User: What is the target?

Expert: It is an archaeal VRR-NUC domain-containing protein, possibly just one domain of it. The site combines the loop around a tyrosine, nearby lysines and the N-terminal tail. All structures and binding outcomes here are computed, not measured.

User: The target sequence is: MIKKNGEEKSSEKSEQGKKNRKSGGIFETKVRQDLEGLGWVVSKWVNTVDFDKEGKIGKIVPAKRKYNPFSKVLTIGTGFPDFVCFKRKFEEDYEVIGLEVKSNGYLDQIEKSMCFWLLENKIFSRILIAKKSKEGKGIEYIDFKEKYNKT

The starting minibinder, a 93-residue helical design, is: DARARKAEIVRRWLAGELSFDEAAEEADELQDSDDPDARRFAALFLELNQVVIDNFDIEEMDRELREFGRSKGGSFSDADLERRLRAILALAQ

Structure prediction before any mutation:
């Protein structure tokens, strides 16, 4: 039996671990609440970046919706990044950022390309990655450009 | 070359020369590789890293995953690396 967090290491691992993995949104909710507590307005971003077949020209498009045949409703598709967040800096000035929740703090190749495009085209002033941390509030915010913009 | 790097990442991790987080950082660098097999390896390793971080004590799980990986012994061929990582991922879920 592979050891798991706390008391699940020796026996009935599957139910609690699978529940936590299935609910994947627990950390996302914590991140949203943390940003709201810091004064950000947080809204689900429902757009993504669509690249041409050569991967050079991008555009913002709506995220694809998913049809659930059992509930017979369309759900809102997942955009990238997860959230748009904005906060007043001065009377008329707002900072608008993108935020991606990724528990381990690593983006895949497609996600990196989207972030670079979004920053190059000045859609967001910054893109943050919210990562789980063992310190503080349990959340670490990583600036995408600082992490991935290497010489 | 990227093929040698992925085998070396796994070997060093299993030998305790890299922590799980250090191995994940090196795997992330392989996501920029031109080699599709190296990119697939990186994606798989980072998926494992995320599952472990979401659900477990990383230091304890790291030790157990390394012991499980060593107990499978054998080759560091591309196919064996992927099978081994998928087996570890299945145990972690």
């Amino acid at each position: 039996m592979i050891k798991k967090n706390g008391e699940e290491k020796s026996s009935e691992k599957s139910e609690q671990g699978k529940k936590n993995r299935k609910s994947g949104g627990i950390f996302e909710t914590k991140v949203r609440q943390d940003l709201e507590g810091l004064g950000w307005v947080v809204s689900k971003w429902v757009n993504t970046v669509d690249f041409d077949k050569e991967g050079k020209i991008g555009k913002i498009v709506p995220a694809k919706r998913k049809y659930n045949p059992f509930s017979k409703v369309l759900t809102i598709g997942t955009g990238f990044p997860d959230f748009v967040c904005f906060k007043r800096k001065f009377e008329e000035d707002y900072e608008v950022i993108g935020l991606e929740v990724k528990s381990n703090g690593y983006l895949d190749q497609i996600e990196k390309s989207m972030c670079f495009w979004l920053l190059e085209n000045k859609i967001f002033s910054r893109i943050l990655i919210a990562k789980k941390s063992k310190e503080g509030k349990g959340i670490e915010y990583i600036d995408f450009k600082e992490k991935y913009n290497k010489t | 070359d990227a093929r040698a790097r992925k085998a070396e990442i796994v070997r060093r991790w299993l030998a305790g020369e890299l922590s799980f987080d250090e191995a994940a950082e090196e795997a992330d660098e392989l996501q920029d590789s031109d080699d599709p097999d190296a990119r697939r390896f990186a994606a798989l390793f980072l998926e494992l890293n995320q599952v472990v971080i979401d659900n477990f004590d990383i230091e304890e799980m790291d030790r157990e995953l390394r012991e499980f990986g060593r107990s499978k012994g054998g080759s560091f061929s591309d196919a064996d690396l992927e099978r081994r990582l998928r087996a570890i991922l299945a145990l972690a879920q």

What do the binder replacements F56E and Q93W do?

Expert: Binder F56 rests against target K4, which Q93 only grazes. Predicted binding is about unchanged, so the start remains the parent. The binder repositions, E56 has no lasting contact, and W93 merely brushes target K13, G17 and N20.

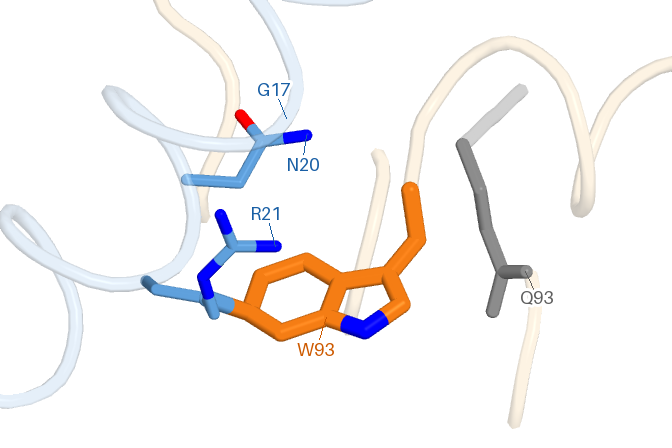
Q93W near target G17, N20 and R21, with old side chains gray, new ones orange and target residues blue. These views use one predicted model apiece and draw its polar contacts as dashes; the discussion ignores those that don't recur across predictions.

User: What about A24V, E64Y and A79R?

Expert: A24 touches target Y106, E64 touches target I2, and A79 has no steady partner. The design scores below the parent. No reliable pose emerges, so contacts cannot explain why.

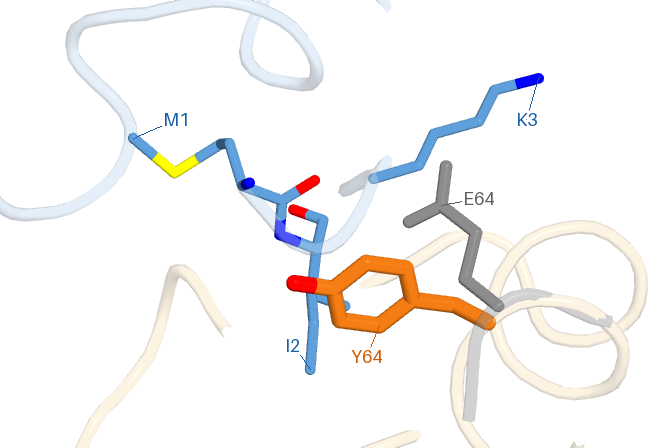
E64Y overlaid on the parent's pose, near target M1, I2 and K3.

User: And D28F, N55Y and E64V?

Expert: D28 lies against target Y106 and Y148, hydrogen-bonds to Y148 and forms a salt bridge with K112. N55's backbone bonds to target N5, and E64 meets I2. Predicted binding is weaker, with placement uncertain. Phenylalanine cannot make D28's polar bonds, which may contribute.

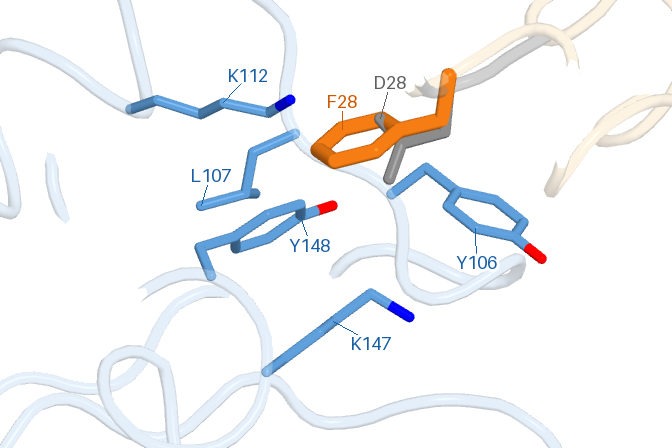
D28F overlaid on the parent's pose, near target Y106, K112 and Y148.

User: How do E25G, E60W and L91Y fare?

Expert: E25 bonds to target Y106 and pairs with K147, E60 is free, and L91 touches target I2. This design scores level with the parent, which stays. In a shifted pose, G25 bonds to Y106 through its backbone, W60 finds no partner, Y91 skims target Q16, and binder N55 reaches N20. The K147 salt bridge seems dispensable.

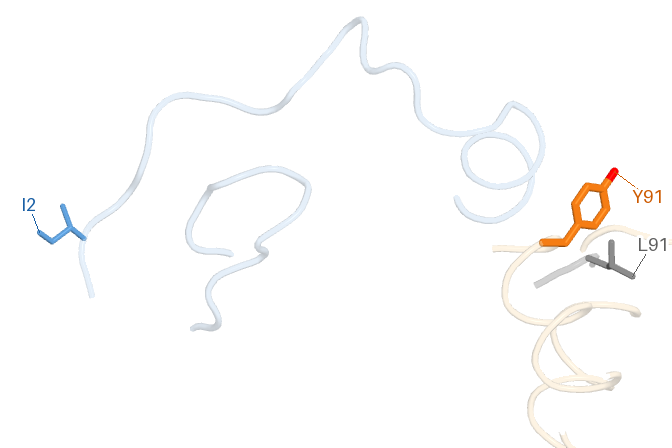
L91Y beside target I2.

User: What happens with D28Y, N55H and E60Q?

Expert: D28 engages target Y106, K112 and Y148, N55 bonds to N5, and E60 is unengaged. Predicted binding weakens, and the pose is unresolved. Both designs with an aromatic at 28 lose ground, hinting that the small acid suits this spot, though neither isolates it.

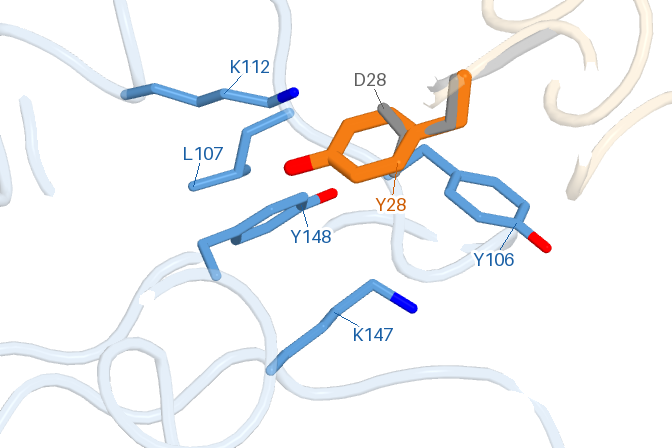
D28Y overlaid on the parent's pose, near target Y106, K112 and Y148.

User: What of E59I, E60K and Q93M?

Expert: E59 brushes target K134, Q93 brushes K4, and E60 has no partner. The result scores below the parent, without a dependable pose. Losing acids near a lysine-rich surface is one possible cause.

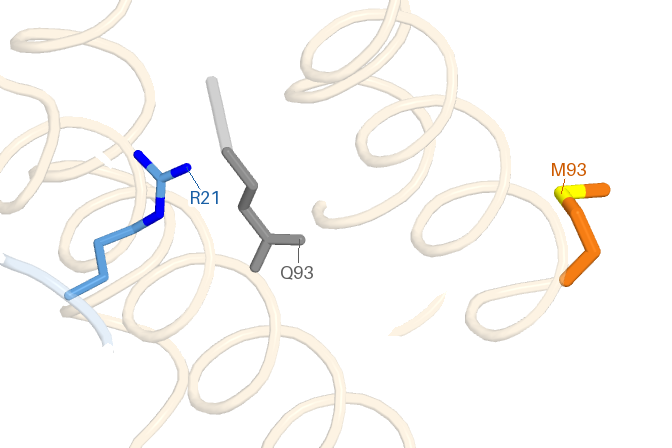
Q93M overlaid on the parent's pose, near target R21.

User: And A24W, Q31D and N55K?

Expert: A24 sits against target Y106, Q31 bonds to the L107 backbone, and N55 bonds to N5. Binding is predicted to be weaker, and the model cannot place the binder firmly. Tryptophan might crowd Y106, while aspartate might fall short of L107.

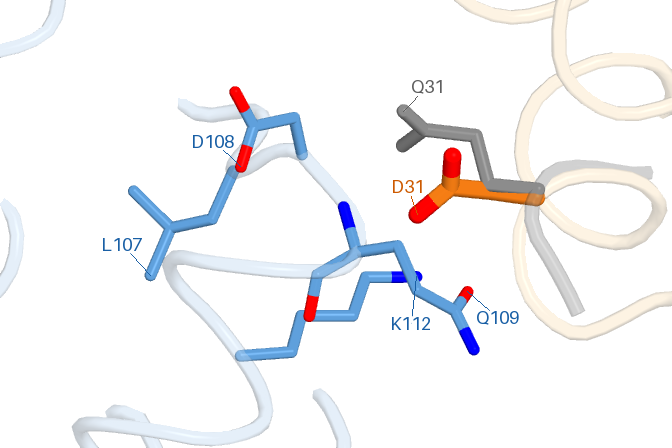
Q31D overlaid on the parent's pose, near target L107, D108 and K112.

User: How about L46H, M61W and Q93E?

Expert: L46 leans on target Y106 and bonds to N104 through its backbone. M61 touches I2, and Q93 grazes K4. This scores below the parent, with no trustworthy pose. Polar histidine may suit the tyrosine ring less than leucine does.

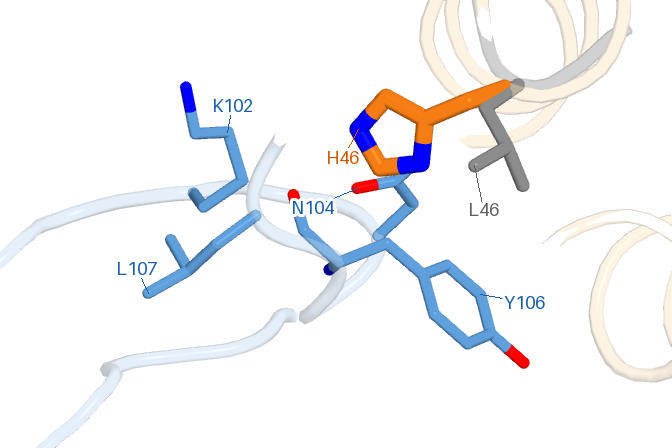
L46H overlaid on the parent's pose, near target N104 and Y106.

User: What does D54E do alone?

Expert: D54 hydrogen-bonds to target S103 and pairs with K132. Predicted binding is stronger, making this the parent. E54 keeps the S103 bond and nestles against that serine but loses the salt bridge. Binder Q50 gains contacts with S103 and N104, N55 reaches N20, and I53 leaves K132. The longer side chain probably lets helix 3 settle differently.

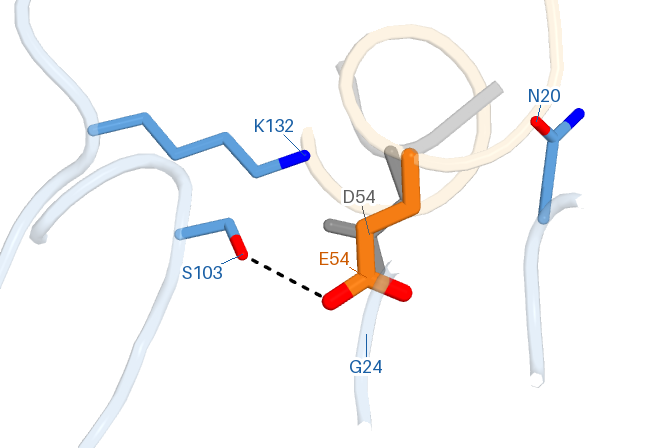
D54E among target G24, S103 and K132.

User: What about E25V, I53S and A92Q?

Expert: E25 holds target Y106 and K147, I53 lies against N104, and A92's backbone bonds to R21. The design scores far below the parent, and its placement is unclear. Since glycine is tolerated at 25, lost nonpolar contact at 53 is a plausible but unproven cause.

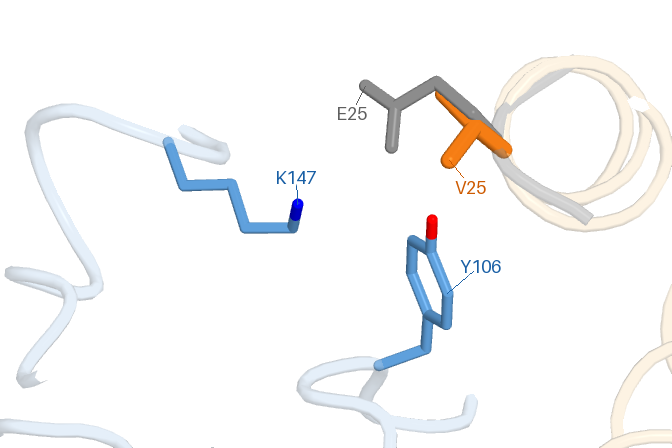
E25V overlaid on the parent's pose, near target Y106 and K147.

User: And Q50N, I58V and Q93R?

Expert: Q50 touches target K102, S103 and N104, bonding to the N104 backbone. I58 is free, and Q93's backbone bonds to R21. This scores above the parent and succeeds it. N50 bonds to the backbones of both S103 and N104, so a shorter amide may fit better, though credit is shared. V58 stays free and R93 skims R21. As the binder moves, I53 and E54 reach target K132, while D32 loses K112.

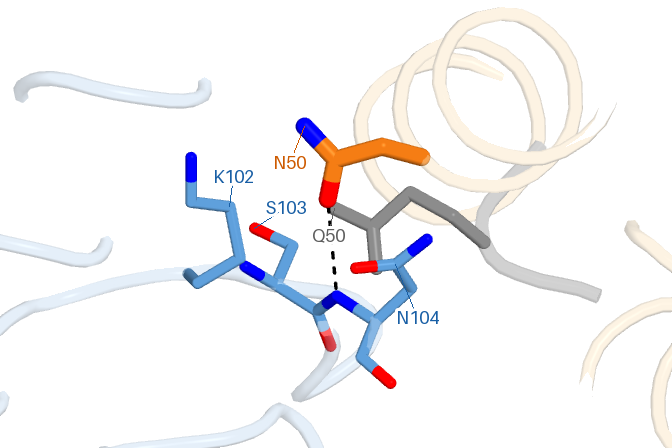
Q50N beside target K102, S103 and N104.

User: How do A43K, N49H and I53V fare?

Expert: A43 has no partner, N49 bonds to target N104, and I53 touches S103, N104 and K132. Predicted binding strengthens, and all three carry forward. H49 keeps the bond and also rests against N104, perhaps helped by its flat ring. V53 retains S103 and N104, while K43 makes no steady contact here.

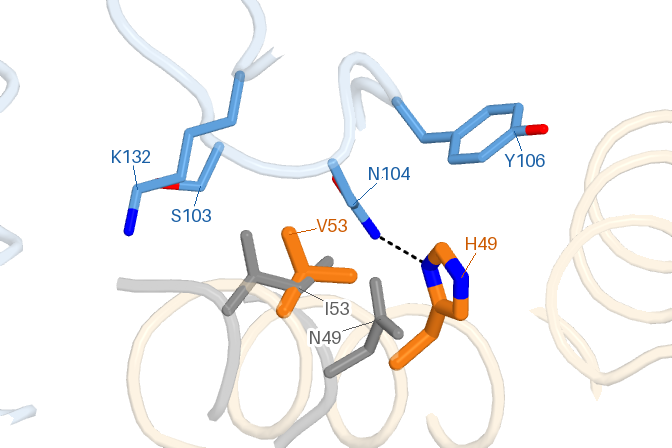
I53V and N49H near target S103, N104, Y106 and K132.

User: What happens with E29P and M61A?

Expert: Neither old residue steadily touches the target in this parent. The design scores above it and becomes the parent. P29 stays unengaged, but A61 meets target I2, F56 gains I2 and K3, and N55 pairs backbones with N5. Binder D28 loses its K112 salt bridge, and E54 its G24 and S103 hydrogen bonds. Alanine may make room for the target's tail, though proline could also drive the shift.

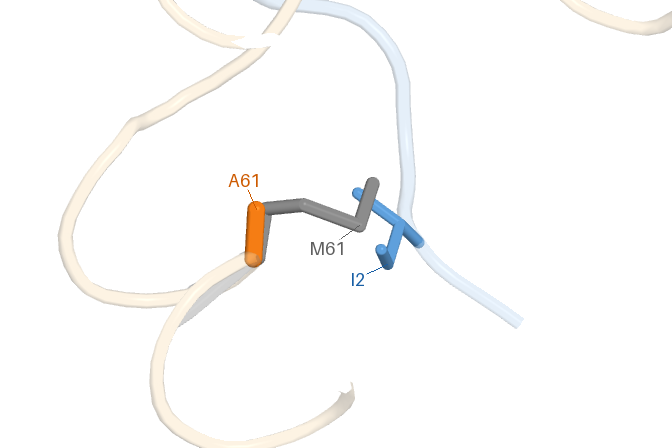
M61A beside target I2, with the old binder overlaid on the new pose.

User: What of A24M, N50F and E64V?

Expert: A24 touches target Y106, N50 bonds to the S103 and N104 backbones, and E64 contacts M1 and bonds to I2. Predicted binding is much weaker. M24 still meets Y106, F50 lies against K102 and N104 without hydrogen bonds, and V64 lets go of the tail. Those lost backbone bonds probably matter.

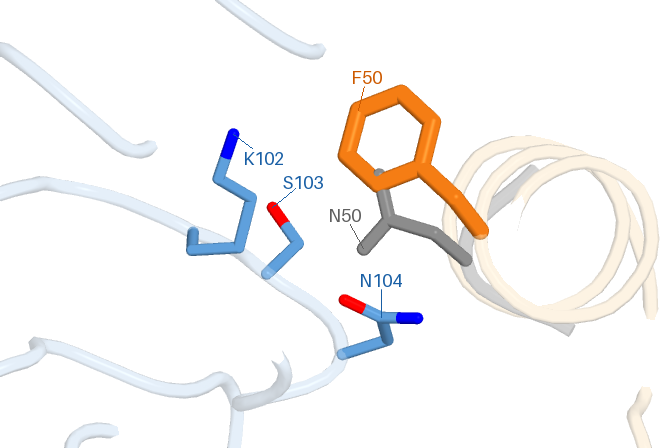
N50F beside target K102, S103 and N104.

User: And N50S, F56L and R93L?

Expert: N50 holds target S103 and N104, F56 covers I2, K3 and K4, and R93 brushes G17, K18 and N20. This scores far below the parent. The binder shifts and L93 engages R21, but S50 hardly reaches N104, L56 disengages, and other tail contacts vanish. Serine is probably too short. F56 may also matter more now than at the start, when it touched only K4.

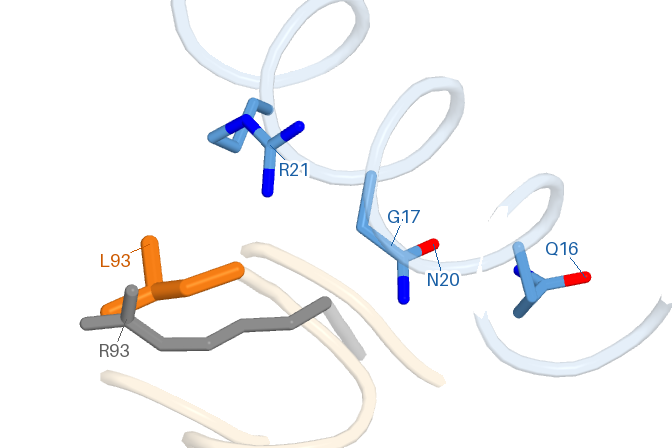
R93L near target Q16, G17, N20 and R21.

User: What do N55Y and S75R do?

Expert: N55 pairs backbones with target N5, and S75 is free. Predicted binding is essentially the same, so the parent stays. Y55 trades N5 for target G24, possibly an even exchange, and R75 finds no partner.

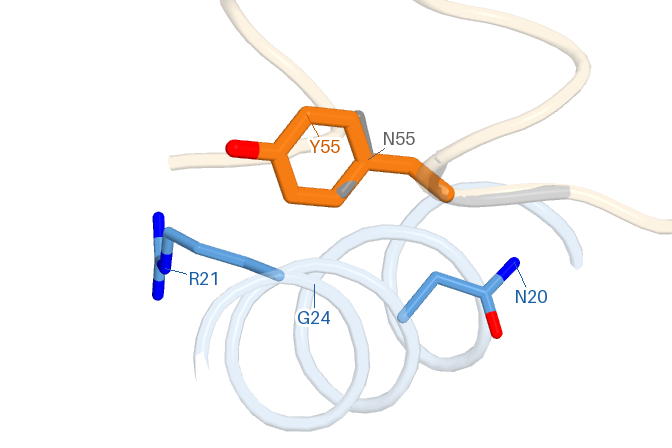
N55Y near target N20, R21 and G24, with the old binder overlaid on the new pose.

User: Which design is best overall?

Expert: The one carrying E29P, A43K, N49H, Q50N, I53V, D54E, I58V, M61A and Q93R. It scores far above the start, with a confidently predicted interface in which K43 pairs with target D108.

Its sequence is: DARARKAEIVRRWLAGELSFDEAAEEADPLQDSDDPDARRFAKLFLELHNVVVENFDVEEADRELREFGRSKGGSFSDADLERRLRAILALAR

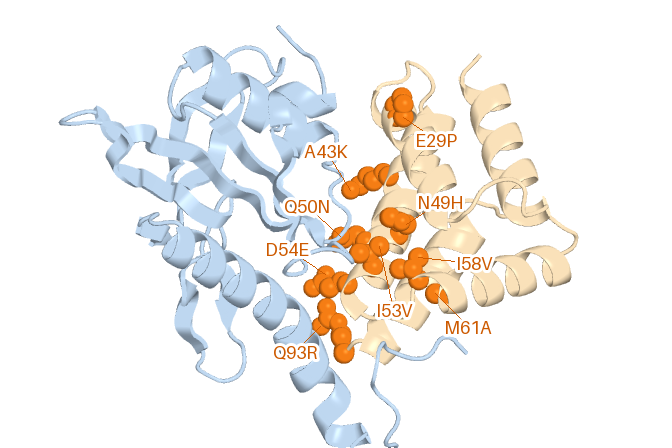
The final complex, target pale blue and binder pale orange, with side chains changed from the start as orange spheres.

User: What does this target want from a binder?

Expert: The predictions favor helix 3 fitted against target S103 and N104, with histidine at binder position 49, a short amide at 50, a nonpolar branch at 53 and glutamate at 54. Only that glutamate's benefit is isolated.

Around target Y106, they favor compact A24, nonpolar L46 and acidic D28, with Q31 bonding to L107 and D32 pairing with K112. The target's tail suits aromatic F56, small A61 and hydrogen-bonding E64.

They disfavor designs with larger residues at 24, aromatics at 28, phenylalanine or serine at 50, serine at 53, or valine or tyrosine at 64, although each of these comes with other replacements.